The target was a PilZ domain-containing protein from Gammaproteobacteria, possibly a single domain of the full protein. The site lay mainly on its β-strands and nearby loops, and the binder was a 115-residue nanobody.

Target sequence: MSITHAPYVRCFWTGSLYLTNGVVMPIHCTHISTKKIEIEAPEGLQGSKMVKLELKAIHEGNIATIKILCDPQVDIFNENNKHYIKLSFHTIADKDVDFIKAFADAHS

Starting nanobody: QLQLVESGGGLVQAGGSMRLSCAASRNIGTYAMGWHRQAPGKQRELVAKIFESTISYADSVKGRFTISRDNTKNTVYLQMNSLKVEDTAVYYCAAIDFDRFRFYWGQGTQVTVSS

Co-folded model of the target and the binder:
Amino acid sequence: MSITHAPYVRCFWTGSLYLTNGVVMPIHCTHISTKKIEIEAPEGLQGSKMVKLELKAIHEGNIATIKILCDPQVDIFNENNKHYIKLSFHTIADKDVDFIKAFADAHS
Amino acid sequence: QLQLVESGGGLVQAGGSMRLSCAASRNIGTYAMGWHRQAPGKQRELVAKIFESTISYADSVKGRFTISRDNTKNTVYLQMNSLKVEDTAVYYCAAIDFDRFRFYWGQGTQVTVSS
Repeated sequence: MSITHAPYVRCFWTGSLYLTNGVVMPIHCTHISTKKIEIEAPEGLQGSKMVKLELKAIHEGNIATIKILCDPQVDIFNENNKHYIKLSFHTIADKDVDFIKAFADAHS
Repeated sequence: QLQLVESGGGLVQAGGSMRLSCAASRNIGTYAMGWHRQAPGKQRELVAKIFESTISYADSVKGRFTISRDNTKNTVYLQMNSLKVEDTAVYYCAAIDFDRFRFYWGQGTQVTVSS
């Protein structure tokens, strides 16, 4: 258990995933914390070693665009022709971490 | 296209200090900037990064190295103190353009730490 107590909560935000080969695809979040995110995507990561995630974040009537550079951790193709993808945060602005923390605390 | 030019490398005795500079050909305010290094026979590794006000360091350099930037000069710095022989490497400046999701590298500058 992390001493930081970063809760990992269900999340329904939508966004775009940018791969290093130029592919851009729509995604939606299933879970999020201040350090990592789980998403569903229509395609896999195709060997990308770093990806960009752009989220439409919504919390208590506030809307923010959150841009995150991420390290891929898991890419599993499921029977529904979807990819379950787990990403850890590489680079994210402090204000966006604060937004996610407020959201996660409220939904934990 | 962004161009990055490193300077400030050279030979230094262990325990010494050195400051590297990375001059960018245009405004870097929206870029994630970093320093990487590659020792002979090793993979290139991240040393320090700066994005907006957020700064992080590799564990091997924490407390000894400081990254900073001067946006008015489009320049990123790496202050290296208490240098060790294992810090010997070619040091590269790197930039990530968030809007385009593109990576840029300088040509590198050699740092050699002698005992």

On the target, the site comprised Y18 to T20, M50 to K52, K67 to L69 and H90 to D94. Numbering is sequential along each chain and follows no antibody scheme. All structures and effects on binding described here were computed, not measured. Each mutation was made in the nanobody and judged against the current lead, initially the starting sequence.

## Design 1: F101V

F101V was predicted to bind worse. In CDR3, F101 had rested against target Y18, T20, M50, V51, K52 and L69, whereas the valine variant could not be placed reliably. Valine was probably too small to cover this broad, largely hydrophobic patch.

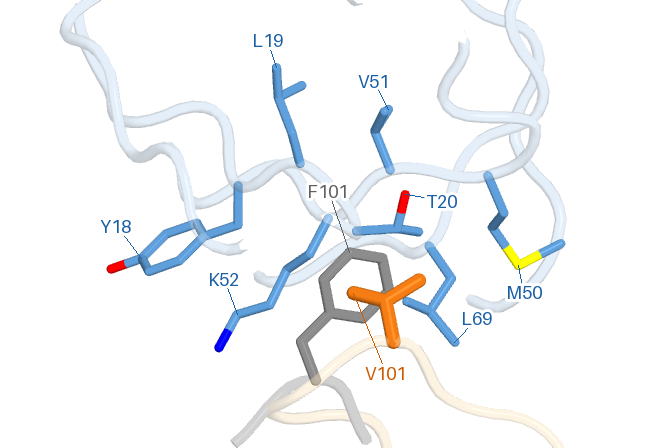
F101V, with the old side chain gray, the new one orange, and target residues including Y18, M50 and L69 blue. Each close-up shows one of several predicted models, with close polar atoms joined by dashes; the text counts only contacts that most of the models share.

## Design 2: A32N

Computed binding went down sharply with A32N. The CDR1 alanine had only grazed target T91, and asparagine gave no dependable model of the complex. So slight a contact did not explain so large a loss.

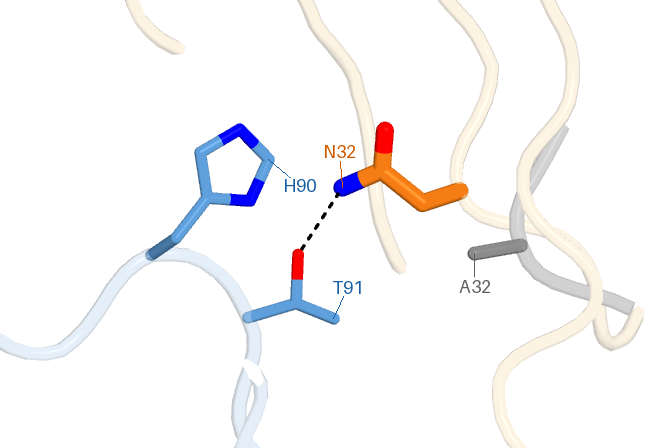
A32N beside target H90 and T91.

## Design 3: F101E

F101E was expected to reduce affinity greatly. The ring's contacts around target Y18, M50 and L69 gave way to an uncertain binding mode. Glutamate likely removed nonpolar surface while bringing a charge that was costly to bury.

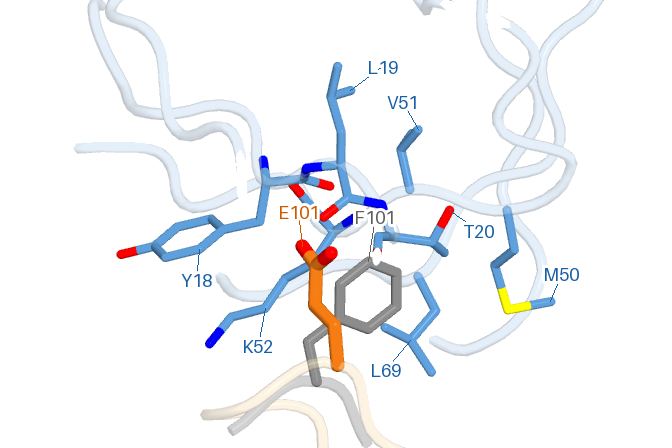
F101E overlaid on the earlier pose, with target Y18, M50 and L69.

## Design 4: T54Y

The CDR2 mutation T54Y was inferior by the score. Threonine had brushed target D94, while the tyrosine variant had no well-defined placement. A bulky ring may have been hard to accommodate at this edge of the interface.

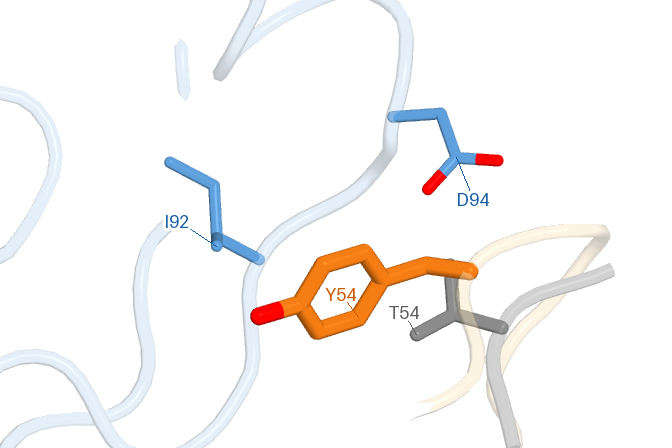
T54Y near target I92 and D94.

## Design 5: F101Y

With F101Y, the nanobody was predicted to bind far worse. Tyrosine added only a hydroxyl to the ring that had covered target M50, V51 and L69, yet no reliable complex emerged. Together with valine and glutamate, this suggested a need for a large but wholly nonpolar side chain.

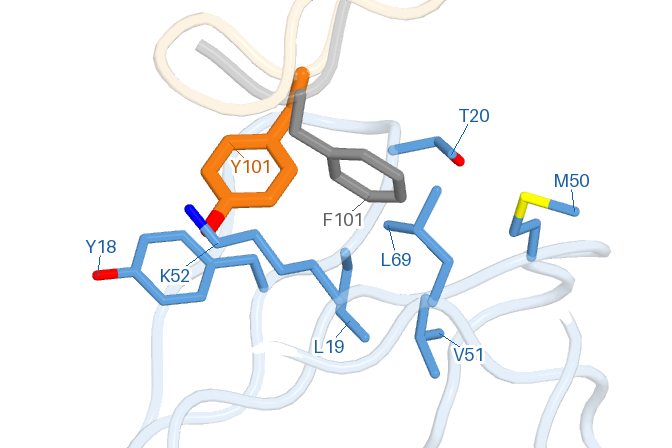
F101Y superimposed on the earlier pose, with target M50, V51 and L69.

## Design 6: T54N

T54N left computed binding about the same. Asparagine retained the faint contact with target D94 and added an equally faint one with target I92, apparently too little to matter.

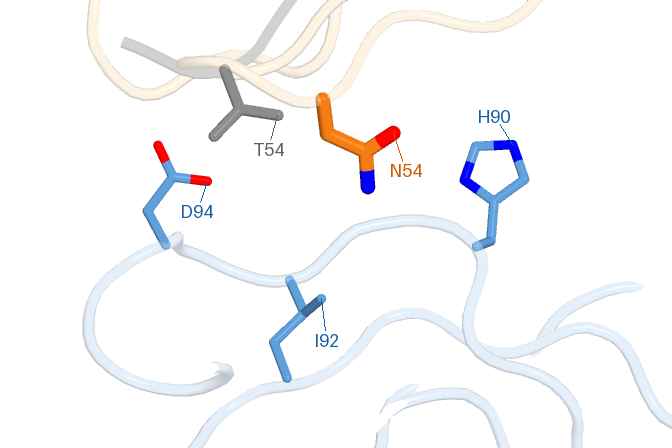
T54N with target H90, I92 and D94.

## Design 7: T54S

T54S was roughly level with the current lead by the score. Serine skimmed target D94 as threonine had, suggesting that modest polar side chains were interchangeable here. The starting nanobody remained the current lead.

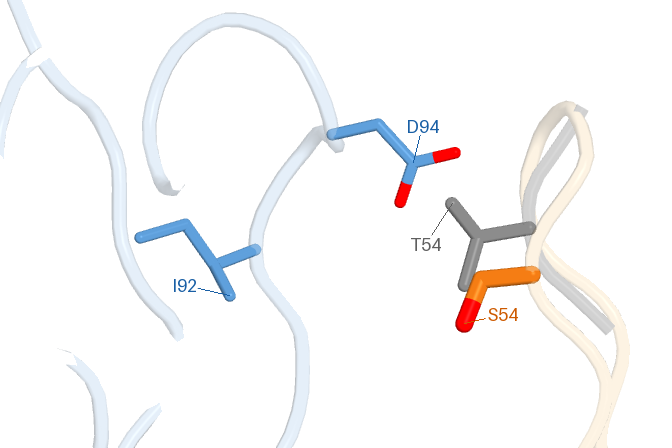
T54S next to target I92 and D94.

## Design 8: F98R

F98R was expected to enhance affinity greatly and became the current lead. In CDR3, phenylalanine had leaned on target K67, L69 and T91. Arginine still lay against target L69, but also hydrogen-bonded to the backbone of target K67 and formed a backbone hydrogen bond with target K52. Its long aliphatic stem and polar tip plausibly suited this mixed surface.

Elsewhere, nanobody A32 settled against target T91, nanobody I96 met target M50, and nanobody S53 gained a backbone hydrogen bond with target D94.

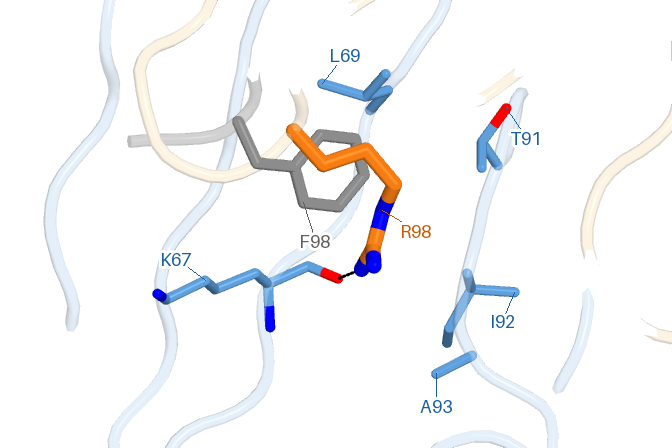
F98R among target K67, L69 and T91.

## Design 9: A32D

Added to F98R, A32D was far inferior by the score and was not kept. Alanine had sat against target T91, and with aspartate the complex could not be modelled with confidence. The carboxylate may have been poorly accommodated in CDR1 as the loop then stood.

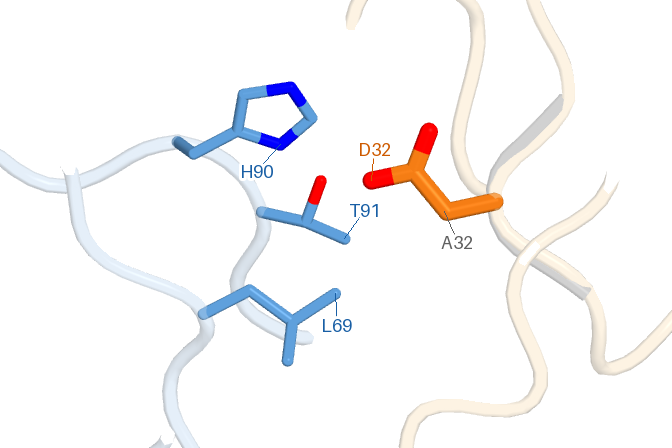
A32D laid onto the earlier pose, with target L69, H90 and T91.

## Design 10: G29I

Predicted affinity was essentially unchanged by G29I, which was not carried forward. Neither glycine nor isoleucine at this CDR1 position made lasting contact with the target, so the added hydrophobic surface presumably found no partner.

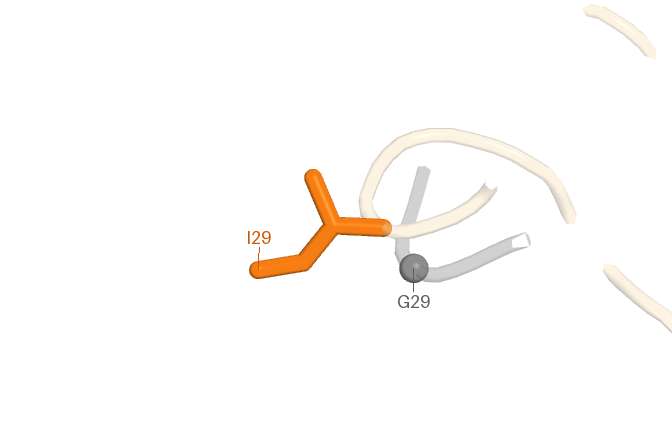
G29I, with no target residue close enough to draw.

## Design 11: F51Q

F51Q sent computed binding steeply down. The CDR2 phenylalanine had stretched across target T91, I92 and A93, but the glutamine variant lacked a trustworthy pose. A flexible polar amide probably could not replace that flat nonpolar face.

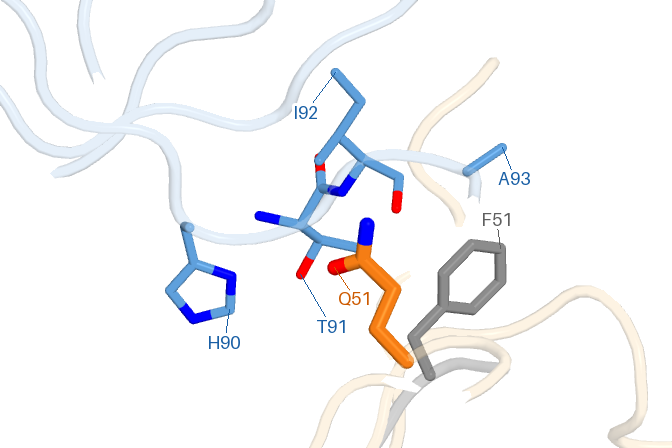
F51Q overlaid on the earlier pose, with target H90 to A93.

## Design 12: K49A

K49A was predicted to bind much worse. In CDR2, lysine had lain along target H90 and hydrogen-bonded to its backbone. Alanine, short and without a side-chain donor, made only glancing contact with target H90 and T91. Nanobody L46 gained contact with target H90, and nanobody T54 bonded to the backbone of target I92, but these evidently did not compensate.

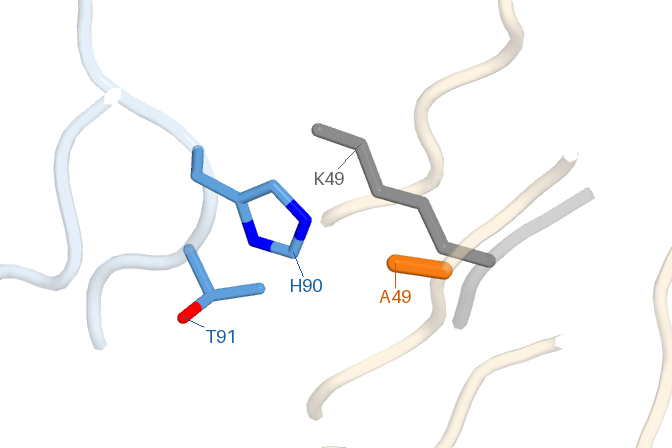
K49A beside target H90 and T91.

## Design 13: Y31D

Computed binding went up with Y31D, making Y31D+F98R the current lead. Neither tyrosine nor aspartate at this CDR1 position touched the target consistently, so the contacts did not explain the gain. An indirect effect on loop shape or charge was possible.

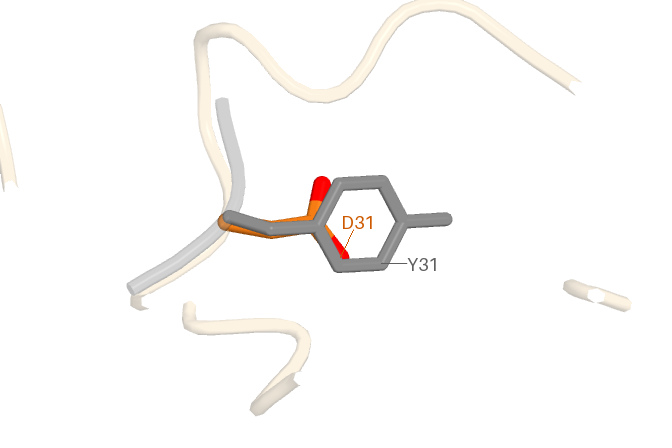
Y31D, with no target residue near enough to show.

## Design 14: R98L

A large reduction in affinity was expected from R98L. Leucine kept the backbone hydrogen bond with target K52 and touched target K67 and L69, but lost arginine's bond to the backbone of target K67. Nanobody F101 also lost contact with target M50. Since both leucine and phenylalanine trailed arginine, nonpolar contact alone seemed a poor substitute for a hydrogen-bonding tip.

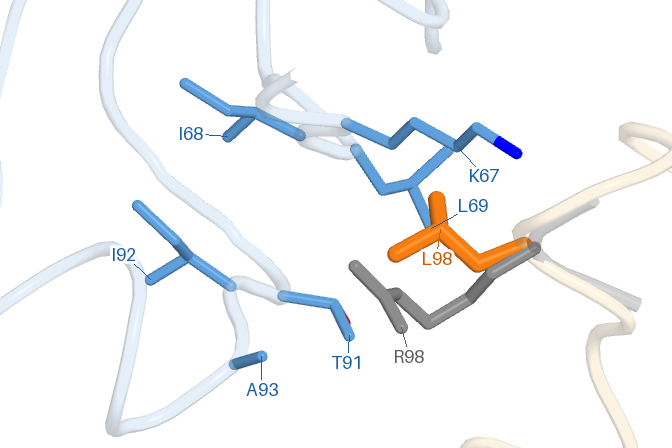
R98L with target K67, L69 and T91.

## Design 15: F51W

F51W proved far inferior by the score. Phenylalanine had fitted against target T91, I92 and A93, whereas tryptophan left the nanobody's placement uncertain. Taken with the glutamine result, this implied that both the size and the nonpolar character of the ring mattered.

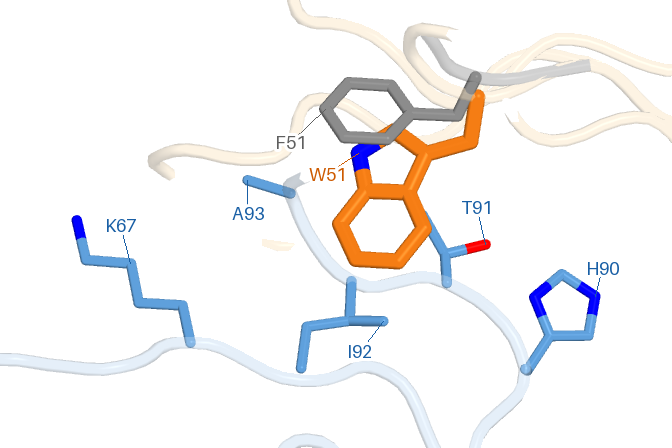
F51W superimposed on the earlier pose, with target K67 and H90 to A93.

## Design 16: A32D

On Y31D+F98R, A32D was predicted to bind better and became the current lead. Where alanine had simply rested on target T91, aspartate also hydrogen-bonded to it and reached target L69. Nanobody R98 gained its own hydrogen bond to target T91.

The same mutation had sharply lowered computed binding in design 9, and the only difference was Y31D. That neighboring change may have let CDR1 position the carboxylate to accept a bond from the threonine hydroxyl.

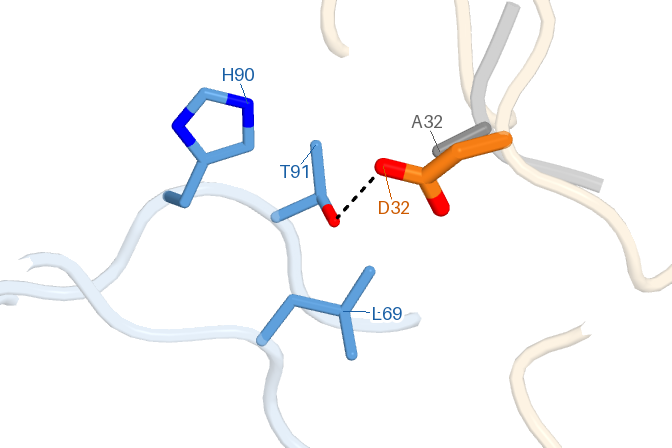
A32D with target L69, H90 and T91.

## What the predictions favored

The best design overall was Y31D+A32D+F98R. It was predicted to bind far better than the starting nanobody, with a confidently modelled interface.

Final sequence: QLQLVESGGGLVQAGGSMRLSCAASRNIGTDDMGWHRQAPGKQRELVAKIFESTISYADSVKGRFTISRDNTKNTVYLQMNSLKVEDTAVYYCAAIDRDRFRFYWGQGTQVTVSS

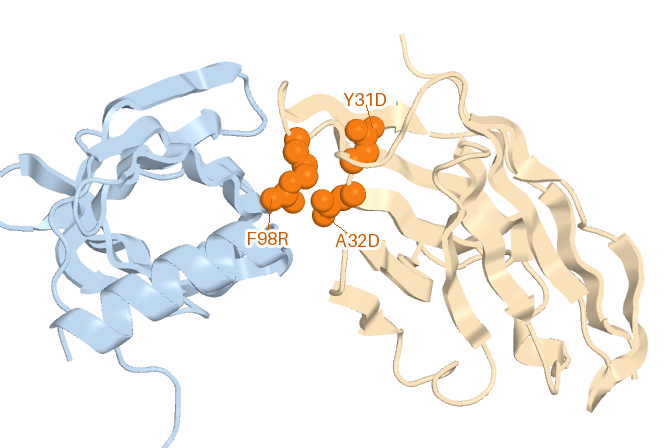
The whole final complex, with the target pale blue, the nanobody pale orange and the mutated side chains as orange spheres.

The predictions favored a binder with two phenylalanine anchors: F101 on the patch around target Y18, M50 and L69, and F51 across target T91 to A93. Nonpolar I96 and F103 in the nanobody added cover over target M50. Around these, the preferred binder used long, basic hydrogen-bond donors, K49 for target H90 and R98 for target K67 and T91, while its D99 formed a salt bridge with target K67. Aspartate at binder position 32 was favored only alongside its neighbor D31.

Binder position 29 tolerated isoleucine, and position 54 accepted serine or asparagine, without predicted gain. The changes to avoid in the binder were smaller, larger or more polar replacements for the anchor rings, loss of the donors at 49 or 98, a bulky ring at 54, and asparagine or aspartate at 32 while Y31 remained.